# Nanobody mutants against a PaaX family transcriptional regulator

The target was a PaaX family transcriptional regulator, or possibly one domain of it, from the unclassified Parcubacteria group.

Target sequence: MTKEGEKVLRKWELADYSLRKPKKWDGKWRMIIFDIPEKKRKVRKQISTLFNQAGLHRLQDSVWVYPYDCEDIIGLLKTDFGIGKDLLYVIANEIENDKHLRSEFGLLNS

Starting nanobody (VHH), numbered sequentially along the chain: QVQLQESGGGLVQAGGSLRLSCAASGTTSSYDYDGWYRQAPGKQREWVAGILSTGIKVYADFVKGRFTISRDNAKNTVFLQMNSLKPEDTAVYYCNRRKLGGGSDYNPWGKGTQVTVSS

In silico complex, binder last:
């Protein structure tokens, strides 16, 4: 982990930082698609740990999803981990057959 | 190494349809995701739609049911069916494949295919 990556993790822990969870889901999925080069495997593992701790769900090896705003974590990844070119952040209005995802996030009755 | 080639663009009247193709060639290897993107002059490239290797389809908000992504595994080709086209859809359309461990340099962007929607 780089010194900047350690700063991000400490800031997350010490500031009681968490992704916002609004009272009502807007029905859109935030998707993070990233594929870190194999030569940066340690950085990829560090980011996966952060995503798990923040509560993101992994759809596939390089595809992660969350129902709520992720802009703060995306900003940190681009500036503090330096992986902006390896990362795609998109807001999907629809994920086909998302019932499992909605169950994972407690959104089935919303 | 995988090479992707976009085709199927053209000039079409508003309300019309086009079907874009993204043919993959080269060594077949595992992948996670194929996506369609577009870039209009003076604008940043924006995501349009994607299909995961598991078959899951995802769409950007502005698509609103007008576009459908699909894949023909026998032809190793991903399609974007674009219906009810609007002048705002005018752009160069690109496809791109992502694989864990490959990085952005694994699948460089191609030349794309021009879509022009006249009013």
């Amino acid at each position: 982990m780089t010194k900047e990556g350690e700063k991000v993790l400490r800031k997350w822990e010490l500031a009681d930082y968490s992704l916002r969870k609004p009272k009502k889901w807007d029905g859109k999925w935030r998707m993070i698609i990233f594929d870190i080069p194999e030569k940066k495997r340690k950085v990829r593992k560090q980011i996966s740990t952060l995503f798990n701790q923040a509560g993101l769900h992994r759809l596939q090896d390089s595809v992660w999803v969350y129902p709520y705003d992720c802009e703060d974590i995306i900003g940190l990844l681009k500036t503090d981990f330096g992986i902006g070119k390896d990362l795609l952040y998109v807001i999907a209005n629809e994920i086909e057959n998302d019932k499992h995802l909605r169950s994972e996030f407690g959104l089935l009755n919303s | 190494q995988v090479q992707l080639q976009e085709s199927g663009g053209g000039l079409v009247q508003a309300g019309g349809s086009l079907r874009l193709s993204c043919a993959a060639s080269g060594t077949t290897s595992s992948y996670d995701y194929d996506g369609w993107y577009r870039q209009a002059p003076g604008k940043q490239r924006e995501w349009v739609a994607g299909i995961l290797s598991t078959g899951i389809k995802v769409y950007a908000d502005f698509v609103k049911g007008r576009f459908t992504i699909s894949r023909d595994n026998a032809k190793n080709t991903v399609f974007l069916q674009m219906n009810s086209l609007k002048p705002e859809d005018t752009a160069v359309y690109y496809c791109n494949r992502r694989k864990l461990g490959g990085g952005s340099d694994y699948n460089p962007w191609g030349k794309g295919t021009q879509v022009t929607v006249s009013s």

All structures and binding effects described here were predicted by computation, and none was measured.

## CDR2 and the target's strands

The first mutant was I56V/Y59L. In CDR2, Ile56 only grazed target Ile95 and Glu96, while Tyr59 lay against target Glu94 and made backbone hydrogen bonds with it and Asn93. The pair was predicted to be neutral and was not kept. Val56 remained peripheral, and Leu59 retained only the backbone bond to target Asn93, suggesting that the aromatic ring was dispensable.

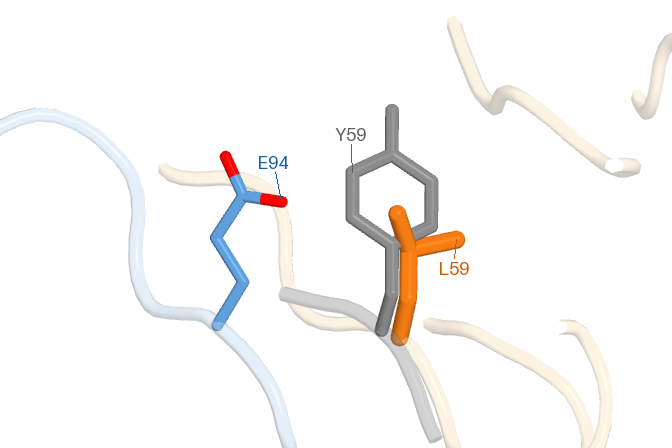
Y59L beside target Glu94, with the old side chain in gray, the new one in orange and target residues in blue. Dashes in these pictures mark polar contacts in a single prediction; a bond that most other predictions lack is treated as absent in the text.

L52R/V58I altered two hydrophobic CDR2 contacts: Leu52 rested against target Leu59, Gln60 and Val63, and Val58 against target Met31 and Ile95. This mutant ranked lower than the starting design and was dropped. It could not be placed reliably on the target. A charge in a largely nonpolar site and extra bulk at position 58 were both plausible causes.

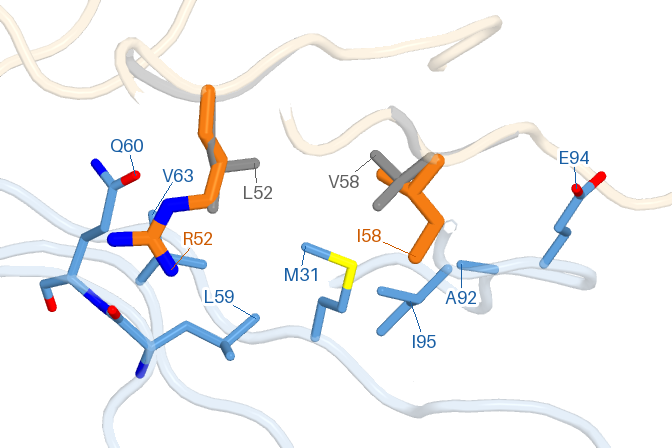
L52R/V58I overlaid on the earlier pose, near target Met31, Leu59, Gln60, Val63 and Ile95.

In T54G/D105S, the CDR2 change removed a threonine that touched and hydrogen-bonded to target Gln60, whereas Asp105 in CDR3 had no consistent partner. The predicted effect was negative, and both changes were discarded. The binding mode became uncertain. Glycine may have loosened CDR2, although a contribution from Ser105 could not be excluded.

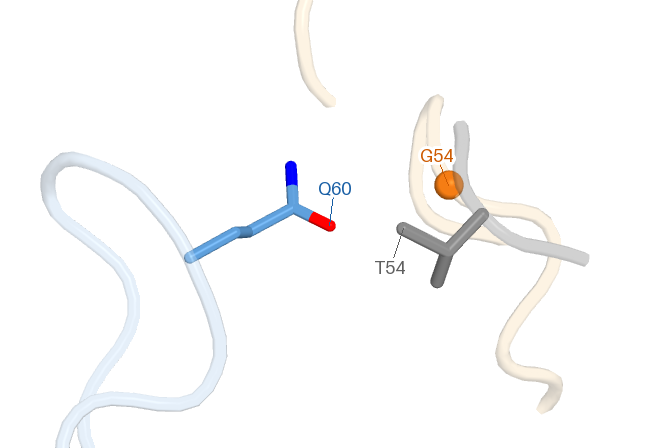
T54G next to target Gln60.

L52A/V58I shortened the leucine beside target Leu59, Gln60 and Val63, and again enlarged the valine beside target Met31 and Ile95. The modelled interface deteriorated, so the starting design was retained. Once more, no dependable pose emerged. Alanine would cover less nonpolar surface than leucine, but both position 52 mutants carried V58I, so the role of Leu52 was unresolved.

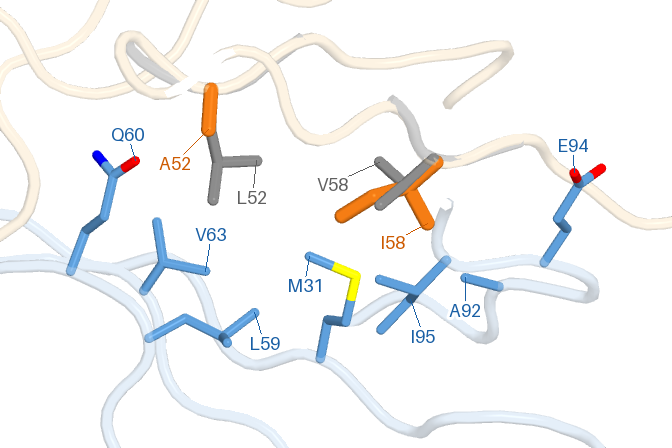
L52A/V58I superimposed on the earlier pose, with target Met31, Leu59, Gln60, Val63 and Ile95.

## CDR3, CDR1 and the target loops around Asp35 and Ser62

R98K/G103D changed two CDR3 partners of target Asp35, which formed a salt bridge with Arg98 and a backbone hydrogen bond with Gly103. The mutant ranked level with the starting design and was not adopted. Lys98 preserved the salt bridge and touched target Ile33. Asp103 gave up the backbone bond and sat against target Pro37, near the like charge of target Asp86. Binder Asp105 gained a salt bridge to target Lys85, while hydrogen bonds from Gly101 and Ser104 disappeared. Gains and losses apparently offset each other.

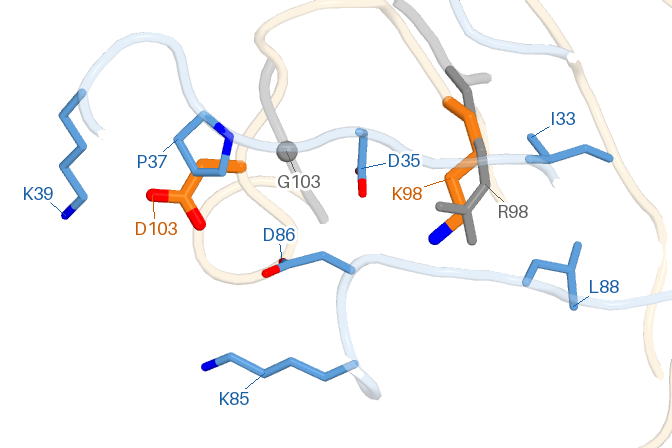
R98K/G103D among target Ile33, Asp35, Pro37, Lys85 and Asp86.

Y33F removed the hydroxyl from a CDR1 ring that lay against target Ile33. The change was predicted to be beneficial, and this mutant became the best design so far. Phe33 reached target Leu88 as well as Ile33, and binder Leu100 shifted toward target Ile33 and Asp35. The hydrogen bond from binder Thr54 to target Gln60 was lost, so it was evidently not essential. A purely nonpolar ring probably suited this aliphatic patch, where a hydroxyl would be costly to bury.

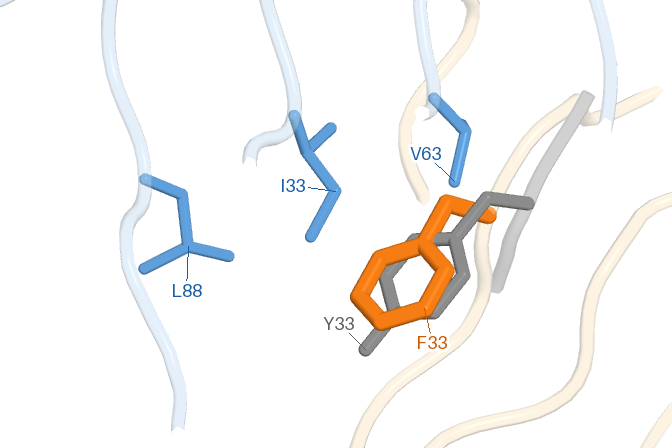
Y33F with target Ile33, Val63 and Leu88.

Y31D/K99V replaced Tyr31 in CDR1, which had no persistent contact, and Lys99 in CDR3, which by then only brushed target Asp35. The modelled interface improved, and both changes were carried forward alongside Y33F. Asp31 hydrogen-bonded to target Gln60 and Ser62 and to the backbone of target Asp61 and Ser62, while Val99 stayed marginal. Binder Phe33 also gained contact with target Val63. A short carboxylate accepting bonds from this loop may have outweighed repulsion from target Asp61, though the two changes were not separated.

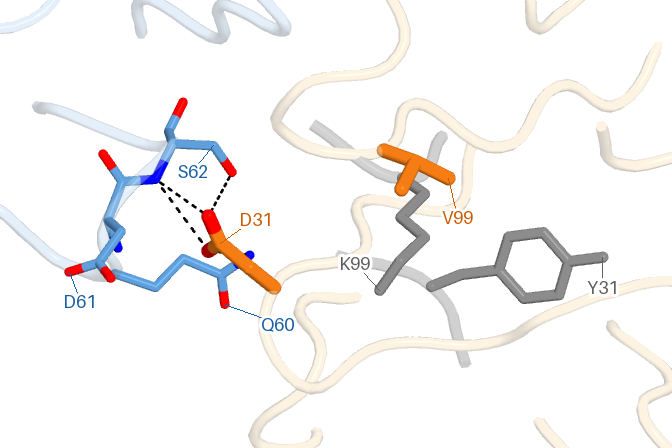
Y31D/K99V at target Gln60, Asp61 and Ser62, with the previous binder overlaid on the new pose.

F33N/L100A reduced two large nonpolar side chains: Phe33, then touching target Ile33 and Val63, and Leu100, touching target Arg44 and Ser62. The predicted effect was strongly negative, and neither change was kept. Asn33 traded the hydrophobic contacts for a hydrogen bond to target Gln60, Ala100 hardly reached the target, and binder Asp31 lost part of its hydrogen bonding. The new polar contact probably could not repay the loss of buried nonpolar surface.

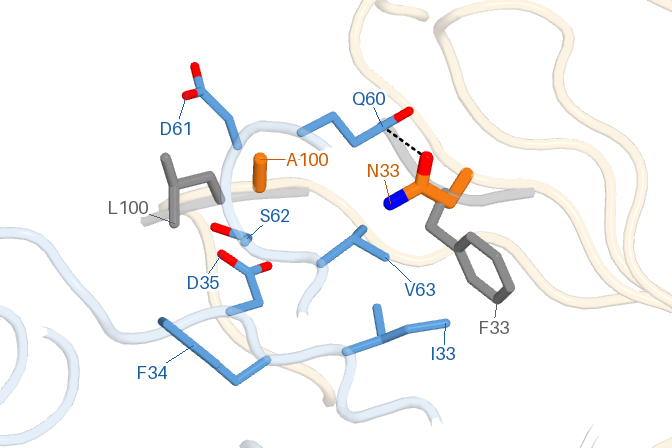
F33N/L100A near target Ile33, Asp35, Gln60, Ser62 and Val63.

The next mutant was D32V/I56T. Asp32 in CDR1 now held target Gln60 only through its backbone, and Ile56 still skimmed target Ile95 and Glu96. The mutant ranked higher and replaced the best design so far. Val32 kept the backbone bond, Thr56 remained at the margin, and binder Asp31 lost some contacts, so the contacts did not explain the gain. Removing a negative charge near binder Asp31 and target Asp61 was one possible reason.

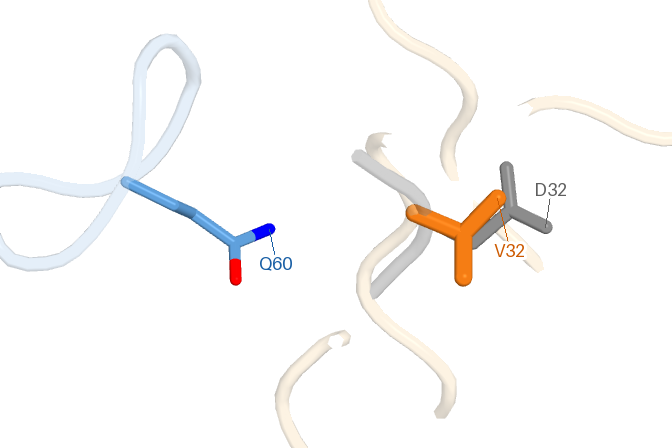
D32V beside target Gln60.

## The contacts at target Ile95 and Gln60

G55N/V58I added bulk at Gly55, on the fringe of target Glu96, and at Val58, against target Met31 and Ile95. The pair was predicted to be deleterious and was set aside. Asn55 and Ile58 had the same partners as their predecessors, and binder Arg98 lost contact with target Ile33. Every mutant containing V58I had ranked lower, hinting at limited room there, but that change was never tested alone.

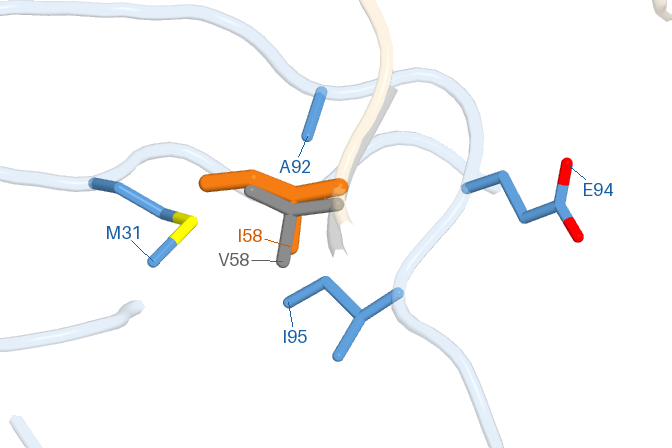
V58I with target Met31, Ala92, Glu94 and Ile95.

D31Y/V32D restored two starting residues, replacing the Asp31 bonded to the target's Gln60–Ser62 loop and the Val32 whose backbone met target Gln60. This mutant ranked far lower and was rejected. Tyr31 made no lasting contact, and Asp32 took over the hydrogen bonds to the loop. However, binder Phe33 lost target Ile33 and Val63, and binder Ser53 lost its backbone bond to target Gln60. Reaching the loop from position 32 may have pulled the neighboring ring out of place.

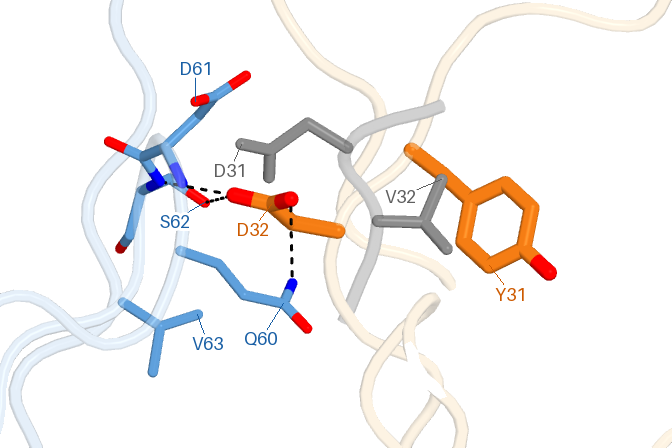
D31Y/V32D at target Gln60, Asp61, Ser62 and Val63.

F33Y returned the hydroxyl to the ring nestled among target Ile33, Val63 and Leu88. The modelled interface deteriorated sharply, and Phe33 was retained. Tyr33 still touched target Ile33 and Val63 but no longer Leu88, and binder Leu100 lost target Ser62. Single changes in both directions thus favored phenylalanine, consistent with a site that accommodates polar groups poorly.

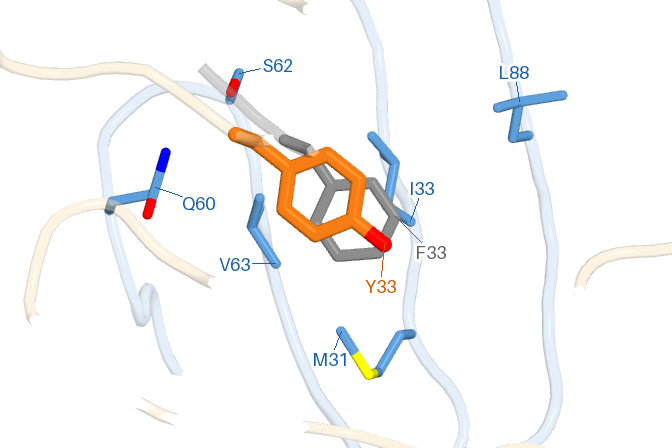
F33Y among target Met31, Ile33, Val63 and Leu88.

## CDR2 near target Glu96, and CDR3

K57G/L100N replaced Lys57, which lay along target Glu96 and bonded to it through the backbone, and Leu100, which touched target Asp61 and Ser62. The predicted effect was negligible, and the changes were not adopted. Gly57 kept the backbone bonds, which need no side chain, and Asn100 still met target Ser62. This tolerance at position 100 suggested that F33N had been the more damaging half of F33N/L100A, although alanine was not tested separately.

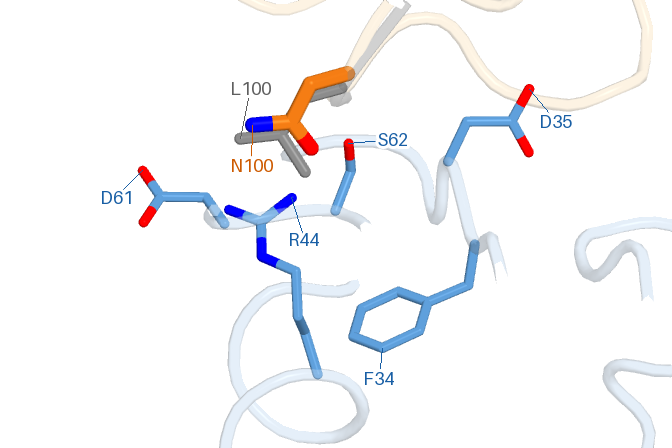
L100N near target Asp35, Arg44, Asp61 and Ser62.

V58R/V99L changed the valine against target Met31 and Ile95 and the valine at the edge of target Asp35. The mutant was predicted to be strongly deleterious and was discarded. The nanobody adopted a different pose, with Arg58 hydrogen-bonded to target Asn52 and the Leu56 backbone and salt-bridged to target Glu104. Leu99 lay against target Leu19, Arg20 and Lys21. A long, charged residue at position 58 probably did not fit the original hydrophobic site.

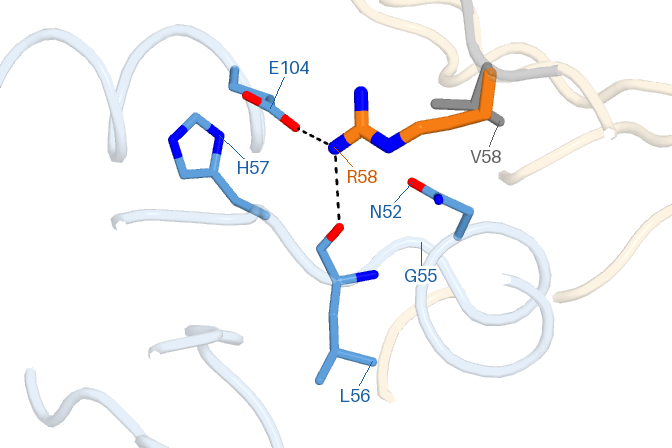
V58R near target Asn52, Leu56 and Glu104, with the previous binder overlaid on the new pose.

V58A trimmed the same side chain facing target Met31 and Ile95. The ranking was essentially unchanged, and valine stayed. Ala58 still reached both residues, while binder Lys57 lost a backbone bond to target Glu96 and binder Ser104 gained a bond to the backbone of target Lys85. The site seemed to accept a smaller side chain more readily than a larger one.

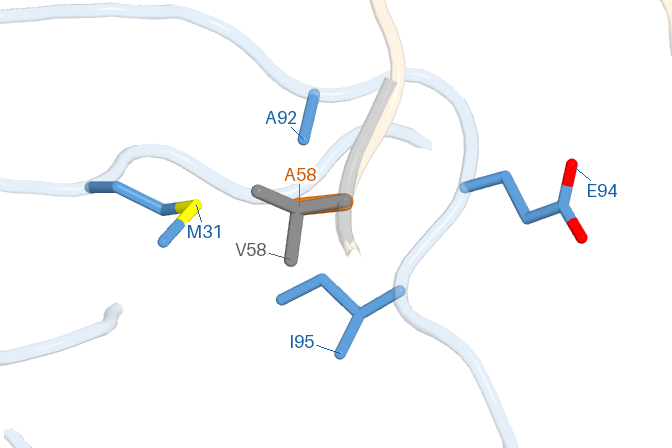
V58A with target Met31, Ala92, Glu94 and Ile95.

K57R exchanged one basic residue for another alongside target Glu96. It was predicted to be neutral and was not carried forward. Arg57 kept the existing contacts and added a salt bridge to target Glu96. Since glycine had also been tolerated, the backbone probably mattered most here, and a salt bridge exposed to water often adds little.

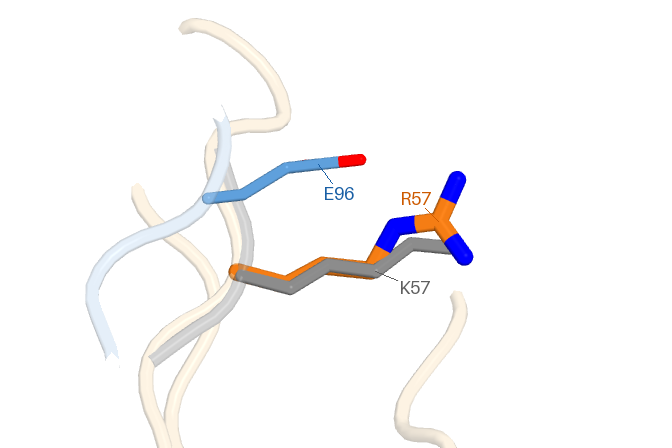
K57R beside target Glu96.

T56K lengthened a residue that had only glancing contact with target Ile95 and Glu96. The predicted effect was large and negative, so Thr56 was kept. The complex could no longer be modelled with confidence, and the sparse contacts offered no explanation. Isoleucine, valine and threonine are all uncharged and β-branched, and lysine may have lacked a shape that CDR2 needed.

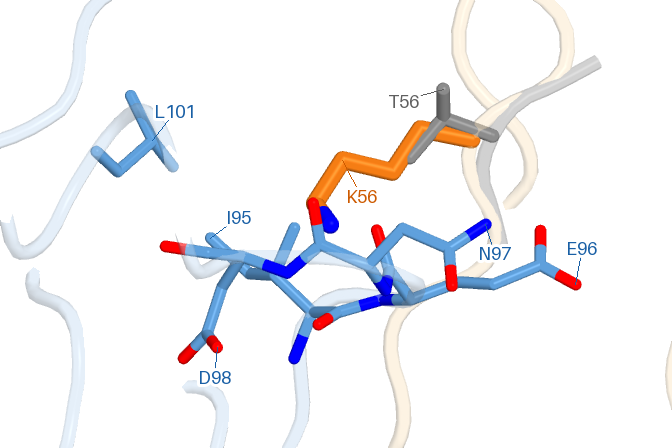
T56K overlaid on the earlier pose, near target Ile95, Glu96, Asn97, Asp98 and Leu101.

## The assembled interface

The best design overall combined Y31D/D32V/Y33F/I56T/K99V. It ranked far higher than the starting nanobody, and its interface was predicted with confidence.

Final sequence: QVQLQESGGGLVQAGGSLRLSCAASGTTSSDVFDGWYRQAPGKQREWVAGILSTGTKVYADFVKGRFTISRDNAKNTVFLQMNSLKPEDTAVYYCNRRVLGGGSDYNPWGKGTQVTVSS

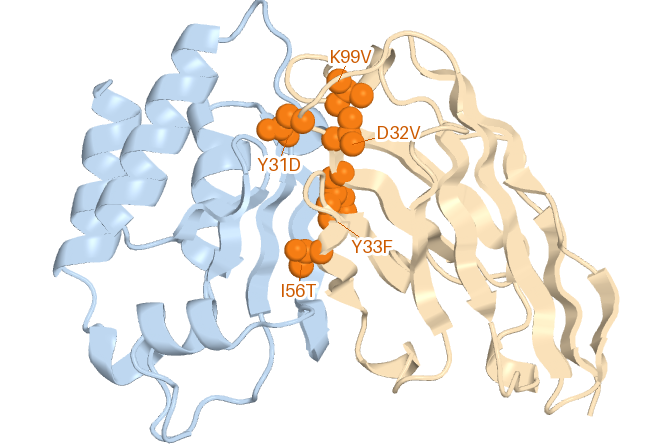
The final complex, with the target in pale blue, the binder in pale orange and side chains that differ from the start as orange spheres.

The predictions favored a hydrophobic center with polar contacts around it. The clearest preference was for phenylalanine at binder position 33, against target Ile33, Val63 and Leu88. Beside it, the favored combination was Asp31, hydrogen-bonded to the target's Gln60–Ser62 loop, with nonpolar Val32. Binder Leu52 covered target Leu59 and Gln60, and position 58 suited a small nonpolar residue, valine or alanine, against target Met31 and Ile95. Framework residues Tyr37 and Trp47, never varied, extended the nonpolar contact over target Leu88, Val90 and Ala92.

Binder positions 57 and 59 paired with target Asn93, Glu94 and Glu96 mainly through the backbone and tolerated other side chains. In CDR3, either arginine or lysine at position 98 supplied a salt bridge to target Asp35, while Gly101 and Gly103 made backbone bonds to target Glu38 and Asp35.

The predictions argued against a polar group at binder position 33, lysine at 56, and restoring Tyr31 with Asp32. Less certainly, because the changes came in pairs, they disfavored residues larger than valine at 58, replacing Leu52 and glycine at 54. An added salt bridge or hydrogen bond was not enough to raise a ranking, and did not make up for disturbing the hydrophobic center.